Reshaping a nanobody against a Marinobacter Tdi1 domain protein

The target was a T6SS immunity protein Tdi1 domain-containing protein from Marinobacter, possibly just one domain of it.

Target sequence: MRFEEKYKLTDQPEPSEAAFAKFAKDSRWKELVAGVYDSGIFTLCDTSFDNSSLASWDWLIGKETILIGYLAWGDFIYISIEQREIFLVIVQEGGKVSLGDNLESVFDYNLAAERFYSKMMLPDKFKRIQAHLGALSYGQCFIHSPWPMLGNPERDENYRKGNFTEYVDLVGQSWPQLRS

Starting nanobody, numbered sequentially: QVQLVESGGGVVQPGRSLRLSCAASGSIDFINVMGWYRQAPGKQRELVASIGSSGRNTNYADSVKGRFTISRDNSKNTMYLQMNSLKPEDTAVYYCYATQAVLVRGTLPGTEDYWGQGTQVTVSS

Backbone model:
């Protein structure tokens, strides 16, 4: 199942832009609009998105990266230019998993795969939290305070809307201090 | 669980060709790397070739470079090894392998490795 068959655009930045404008030679990539999908379960980033917020993650992801998008929880997907590979970062765990080296497979299979949806997107949890906080806008994610990575149990009532780039920047700075 | 089934092995004369196939089945999401190892009698298992999920990132052992070609058809979940100009020293059991991303929360992400049962390739006059 392709990404656009499973997920529906619900919000987008002004002005609207194709997420993969630099890769627009393929007709399929022209049709992927940057924006918020399914009220924020996934946000697809545009090419103008400022990657400087990922600099605090250099210890894990390196410097030459392209941000593709992020989950409601702030976990983000990036391309490593040097490795020519696509990764998901799980921000509250300070780790990454490879999604392979084929961007087409990410959008044709991986993001819509039942295992990814159930274990990474967490749709039942998303529905509960969205019922209280409303849909996410472009640039927002759901943030648990206090952070689980500091030993705090997760509770639905501890989620708030917040700025994605500010959140991941702070978390990325914090992991090296916790591990030192 | 991922199951890998090899086919295409056999007995051939030196200088001939064979094509090995490896079909993946089961929970095949997130198989990022596939490849071939071989083991000759009395020798250690050695990497022959590997291929990434795009089909473009390939790696070959020096002993097979220029003679063997790995390819991958993701629509059929099948990988191939085209073996040309076969030599007696290519005689071995050929094993398909695959790596799968482990998607869990609460632990560091990792990989799981899967192996086929092997298919015999014999190159002799």
């Amino acid at each position: 199942m392709r990404f656009e068959e499973k997920y529906k655009l619900t919000d987008q930045p002004e002005p609207s832009e194709a997420a993969f404008a630099k890769f627009a030679k393929d007709s399929r990539w022209k049709e992927l609009v940057a924006g918020v999908y399914d009220s924020g379960i996934f946000t697809l980033c545009d090419t103008s998105f400022d990657n400087s917020s990922l600099a605090s993650w250099d210890w894990l992801i390196g410097k030459e990266t392209i941000l593709i998008g992020y989950l409601a929880w702030g976990d983000f997907i990036y391309i490593s230019i040097e490795q020519r590979e696509i990764f998901l970062v799980i921000v509250q765990e300070g780790g990454k998993v490879s999604l392979g080296d084929n961007l087409e497979s990410v959008f044709d299979y991986n993001l819509a795969a039942e295992r990814f949806y159930s274990k990474m997107m967490l749709p039942d949890k998303f529905k509960r939290i969205q019922a209280h906080l409303g849909a996410l806008s472009y640039g927002q994610c759901f943030i648990h305070s206090p952070w689980p990575m500091l030993g705090n149990p997760e509770r639905d009532e501890n989620y708030r809307k917040g700025n994605f780039t500010e959140y991941v920047d702070l978390v990325g700075q914090s992991w090296p201090q916790l591990r030192s | 669980q991922v199951q890998l089934v090899e086919s295409g092995g056999g007995v051939v004369q030196p200088g001939r060709s064979l094509r090995l196939s490896c079909a993946a089945s089961g929970s095949i999401d997130f198989i990022n790397v596939m490849g071939w190892y071989r083991q000759a009698p009395g020798k250690q298992r050695e990497l022959v070739a590997s291929i990434g999920s795009s089909g473009r990132n390939t790696n070959y052992a020096d002993s097979v470079k220029g003679r063997f070609t790995i390819s991958r058809d993701n629509s059929k979940n099948t990988m191939y090894l085209q073996m040309n100009s076969l030599k007696p020293e290519d005689t071995a059991v050929y094993y398909c392998y695959a790596t799968q991303a482990v998607l869990v929360r609460g632990t560091l992400p990792g990989t799981e490795d899967y192996w086929g049962q092997g298919t015999q390739v014999t190159v002799s006059s």

All structures here were computed models, and all binding outcomes were predictions drawn from them, not measurements.

The first candidate, bearing R56N and P109L, was predicted to engage the target far less tightly than the starting design. The binder's Pro109 in CDR3 had rested against the target's strand residues Lys96 and Val97, while Arg56 in CDR2 had no consistent partner. Losing proline may have loosened the loop, but the variant could not be placed reliably.

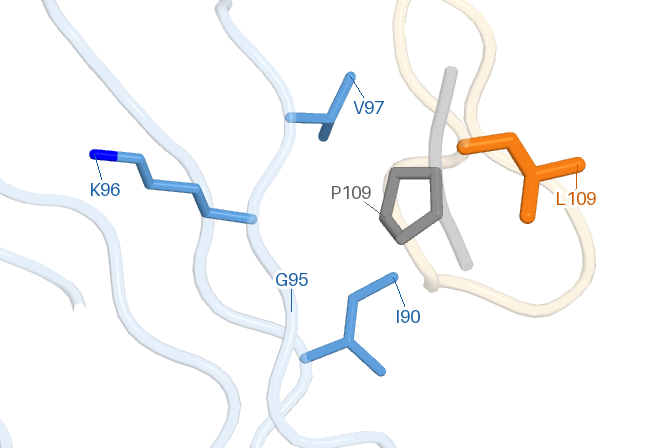
P109L overlaid on the earlier pose near Lys96 and Val97, with the old side chain gray, the new one orange and target residues blue. The close-ups each come from a single predicted structure, whose polar contacts are dashed; only those that persist from model to model count as bonds in the text.

For the S54H and T107H variant, the modeled interface bound much worse. Ser54 in CDR2 had hydrogen-bonded to the target's Asp101 through both backbone and side chain. Histidine lost those bonds and lay against the target's Asn102 and Glu104, probably too bulky for serine's place. Position 107 only grazed the target's Glu93 either way.

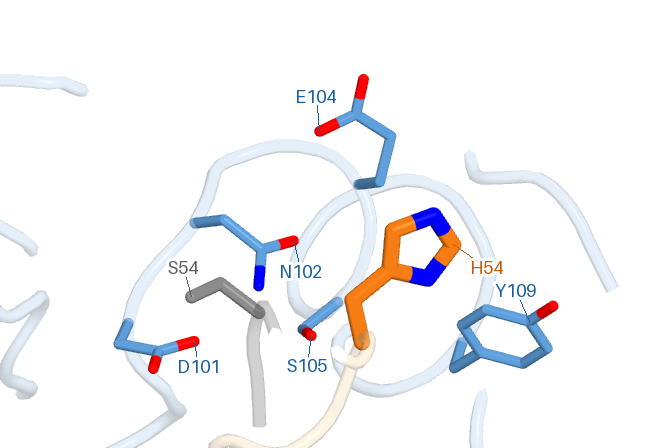
S54H beside target Asp101, Asn102 and Glu104.

With D29F, N32H, S54L and L103M, the binder appeared in the model to bind far less tightly. No dependable pose emerged. The replacements altered Ser54, Asn32 with its hydrogen bonds to the target backbone at Ser98 and Gly100, and Leu103, which had nestled against the target's Val97, Arg115 and Phe116. Asp29 had been peripheral.

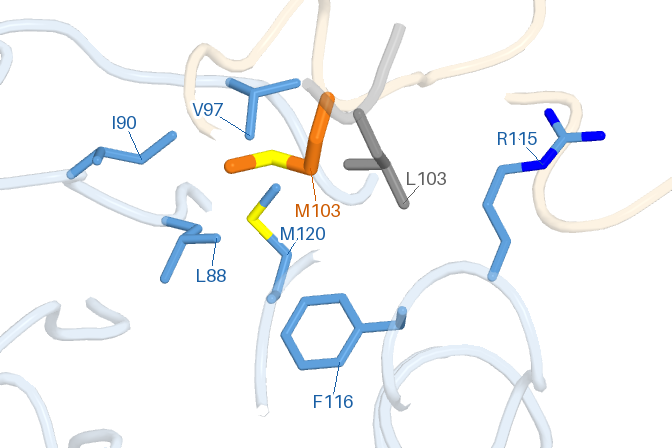
L103M overlaid on the earlier pose near target Val97, Arg115 and Phe116.

Next came D29E with G52T, and predicted binding was enhanced. The longer Glu29 in CDR1 reached the target's Tyr109 and Ala113, and Thr52 in CDR2 hydrogen-bonded to the target's Asp101, which glycine had only brushed. The binder's Phe30 and Ser53 gained backbone hydrogen bonds, though Asn32 lost its contacts. Another hydroxyl beside the aspartate plausibly helped, and this candidate became the incumbent.

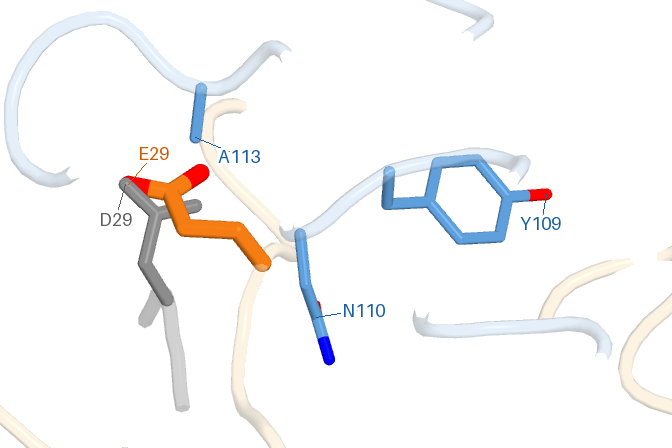
D29E beside target Tyr109, Asn110 and Ala113.

The binder bearing S54T, R56Q, L103I and G106D was expected to engage the target much less tightly than the incumbent. In the incumbent, Arg56 bonded to the target backbone at Arg84 and Asp101, and Gly106's backbone bonded to the target's Glu93. An aspartate there might repel that glutamate, but without a trustworthy pose this remained a guess.

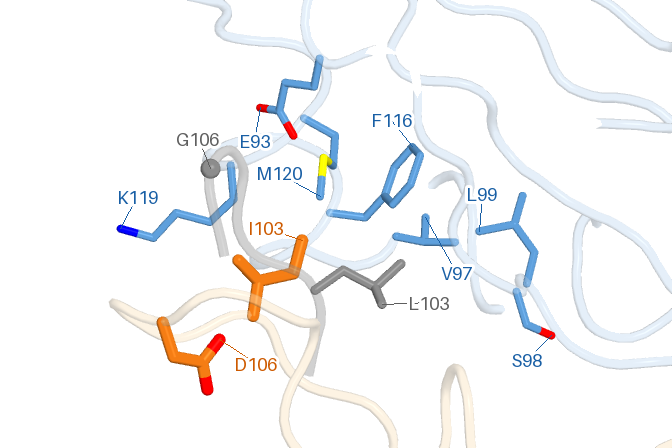
L103I and G106D overlaid on the earlier pose near target Glu93, Val97 and Phe116.

The variant with I28T, E29D, V104E and T107S had an interface computed to bind better. The restored Asp29 now formed a salt bridge with the target's Arg115, and Glu104 in CDR3 formed one with the target's Lys119, where valine had offered little. Thr28 gave up most of isoleucine's contact with the target's Tyr109, and Ser107 skimmed its Glu93. Matching acids to a basic helix was a likely benefit, though no replacement was tested alone. All four were carried into the new incumbent.

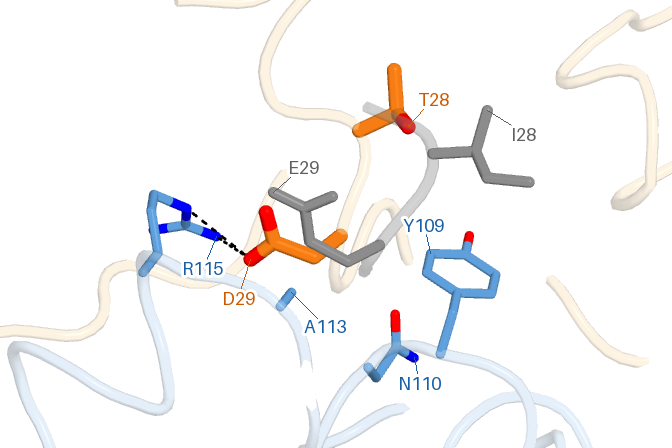
E29D and I28T near target Tyr109, Asn110, Ala113 and Arg115.

With S53P and P109V, predicted binding was far weaker, and the pose was uncertain. Ser53 had hydrogen-bonded to the target's Asp101 and Asn102, and proline has neither a hydroxyl nor a backbone NH to donate. Valine also displaced the proline that touched the target's Lys96.

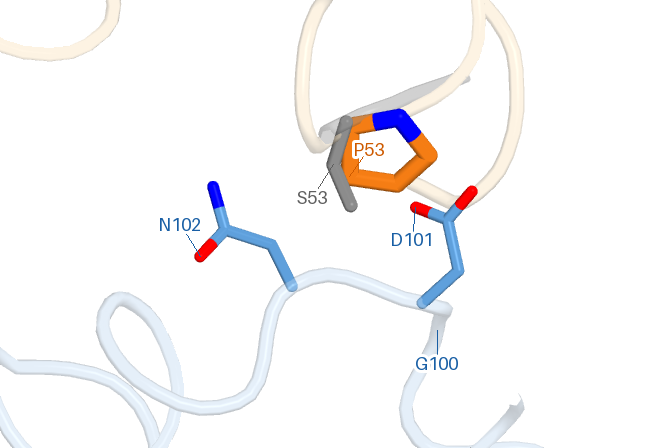
S53P overlaid on the earlier pose near target Gly100, Asp101 and Asn102.

The pairing of N32P and S54T sharply diminished modeled binding and left no reliable pose. Proline removed the CDR1 amide that had bonded to the target's Ser98 backbone. Threonine kept a hydroxyl, but its extra methyl may have crowded the target's Asp101 loop.

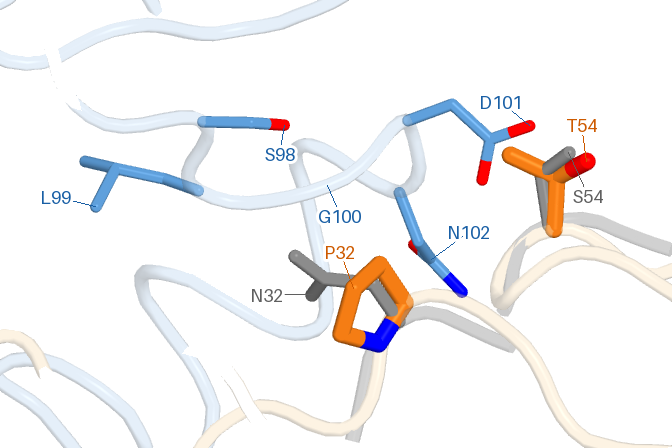
S54T and N32P overlaid on the earlier pose near target Ser98, Gly100 and Asp101.

The candidate bearing L103I and R105V was predicted to hold the target far less tightly than the incumbent. Arg105 in CDR3 had formed a salt bridge with the target's Asp75, bonded to its backbone at Lys119 and Met120, and lain along Met120 and Leu122. Valine lacks the reach and charge for that role, and isoleucine changed the shape presented to the target's Phe116. The variant could not be positioned with confidence.

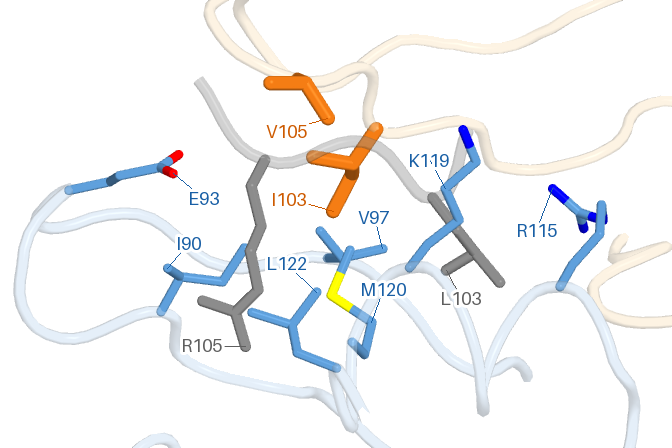
R105V and L103I overlaid on the earlier pose near target Arg115, Lys119, Met120 and Leu122.

For the S53T and S54Q variant, the computed interface bound much worse. Thr53 made no lasting contact, and Gln54 hydrogen-bonded to the target's Ser105 instead of Asp101. The binder's Arg56 also lost its bond to the Asp101 backbone. The new partner seemed poor compensation for the grip of the serines.

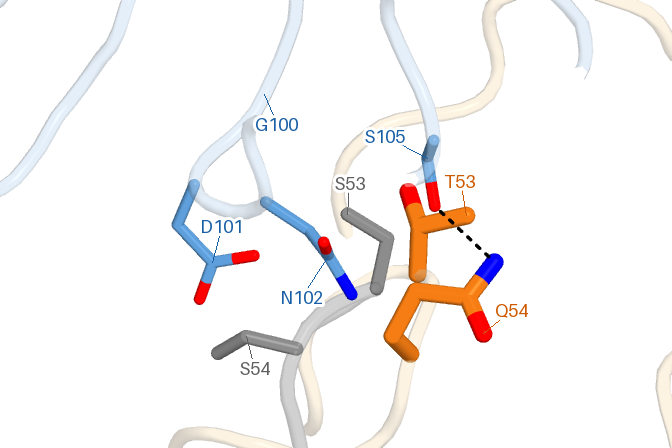
S54Q and S53T near target Asp101, Asn102 and Ser105.

With F30W and L103Y, the modeled binder appeared to bind far less tightly. Trp30 kept phenylalanine's contacts with the target's Leu99, Asn110 and Phe116 and added Val106. Tyr103 added contact with the target's Val97 and Met120, plus hydrogen bonds to Arg115 and the Phe116 backbone. These richer contacts did not explain the loss, though the larger rings may have strained the fit.

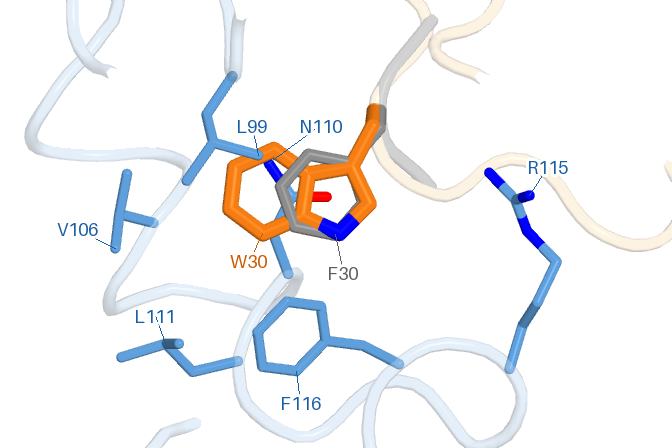
F30W among target Leu99, Val106, Asn110 and Phe116.

Then came S53R with P109R, and predicted binding was greatly diminished. Arg53 bonded to the target's Ser105, abandoning Asp101 and Asn102, while Arg109 lost proline's contact with the target's Lys96. A positive charge near an aspartate was apparently no substitute for a small, well-placed donor.

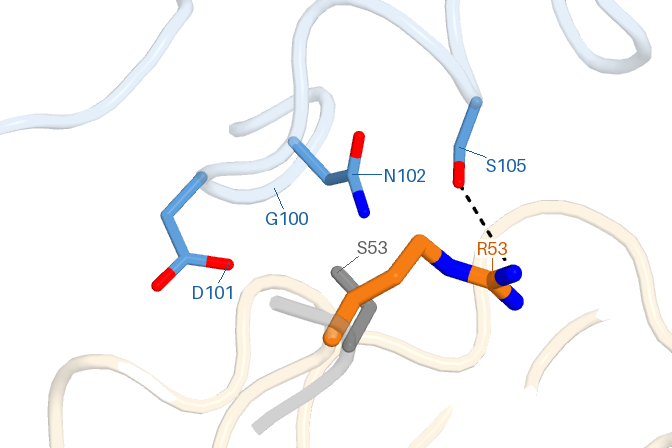
S53R near target Asp101, Asn102 and Ser105.

The binder bearing F30Y and T52Y was expected to engage the target much more weakly than the incumbent. Tyr30 kept the same neighbors, but Tyr52 merely leaned on the target's Asp101, without threonine's hydrogen bond. The binder's Asp29 also lost some contact with the target's Ala113 and Arg115, suggesting that the added bulk shifted the fit.

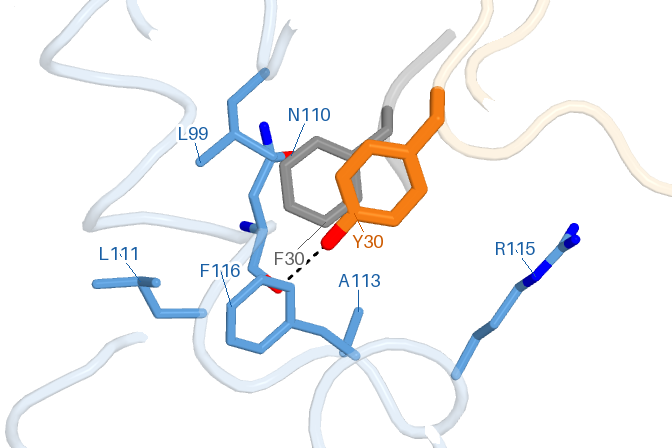
F30Y among target Leu99, Asn110 and Phe116.

For the S54Q and R56S variant, the interface was predicted to bind far worse. Gln54 again traded the target's Asp101 for Ser105, and Ser56 was too short to keep arginine's bonds to the target backbone. Any relief from removing a positive charge beside the target's Arg84 seemed to be outweighed.

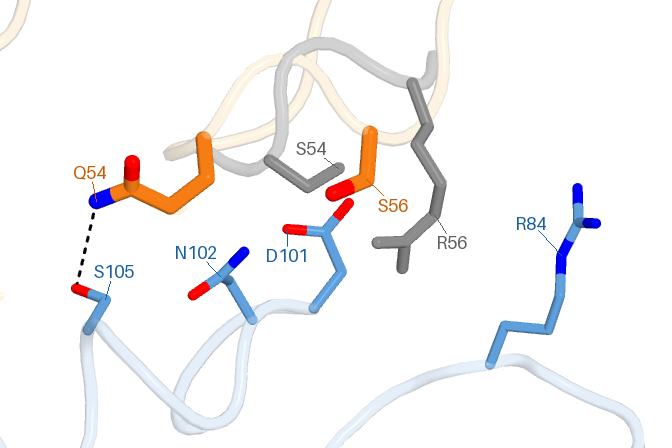
S54Q and R56S near target Arg84, Asp101 and Ser105.

With T99K and V102P, both in CDR3, the binder appeared in the model to bind more tightly. Pro102 settled against the target's Val97, which valine had only skimmed, and the binder's Leu108 gained contact with the target's Ile90. Position 99 had no stable partner before or after. Proline may have stiffened the loop in a useful shape, though its effect was not isolated. Both replacements joined the incumbent.

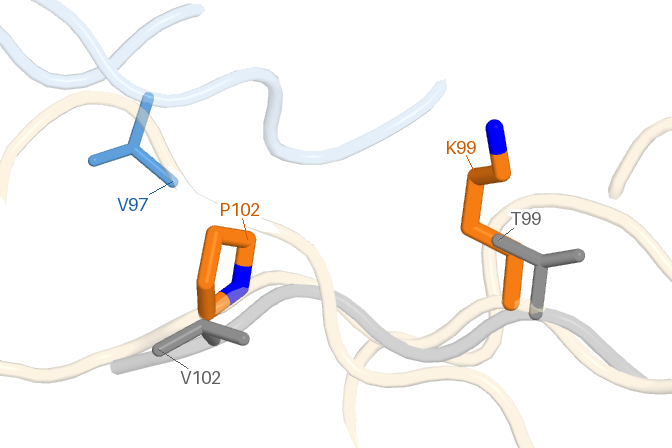
V102P and T99K, with target Val97.

The combination of N32D, S54T, Q100Y and P102G greatly diminished computed binding and gave no credible pose. Aspartate lacks the amide with which Asn32 had bonded to the target's Ser98 and Gly100 backbone, and glycine removed the ring resting on its Val97. Gln100, which had touched the target's Arg115, changed along with Ser54, so the cause could not be singled out.

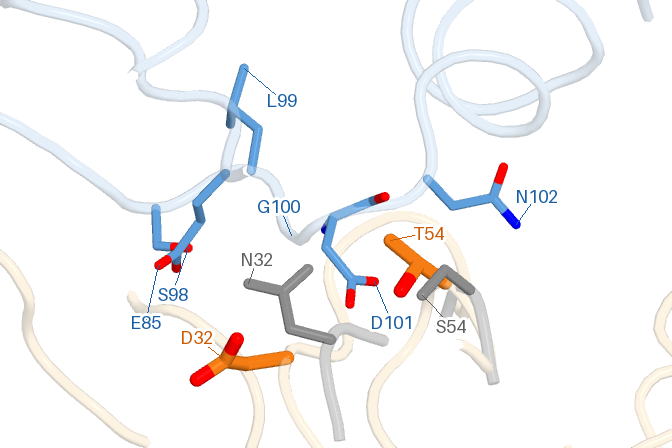
S54T and N32D overlaid on the earlier pose near target Ser98, Gly100 and Asp101.

The best design was therefore the candidate that added T99K and V102P. It differed from the start by I28T, G52T, T99K, V102P, V104E and T107S, had a confidently modeled interface, and was predicted to bind far better.

Final sequence: QVQLVESGGGVVQPGRSLRLSCAASGSTDFINVMGWYRQAPGKQRELVASITSSGRNTNYADSVKGRFTISRDNSKNTMYLQMNSLKPEDTAVYYCYAKQAPLERGSLPGTEDYWGQGTQVTVSS

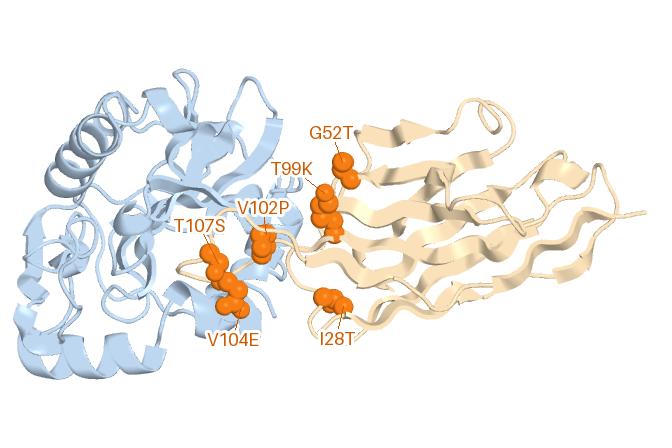
The final complex, with the target pale blue, the binder pale orange and side chains differing from the start as orange spheres.

The predictions favored small hydroxyl side chains around the target's Asp101 loop, supplied by the binder's Thr52, Ser53 and Ser54, with Arg56 and Asn32 bonding to nearby target backbone. They favored moderately sized hydrophobic groups on the target's strand and helix, with Phe30 against Leu99 and Phe116, Pro102 against Val97, and Leu103 against Phe116 and Met120. They also favored complementary charges: the binder's Asp29 and Glu112 at Arg115, Glu104 at Lys119, and Arg105 at Asp75.

The models argued against enlarging Ser53 or Ser54, putting bigger rings at binder positions 30, 52 or 103, and replacing Asn32, Arg56, Leu103, Arg105 or Pro109. Because replacements always came in groups, these preferences were inferences, with the most repeated support for keeping Ser54.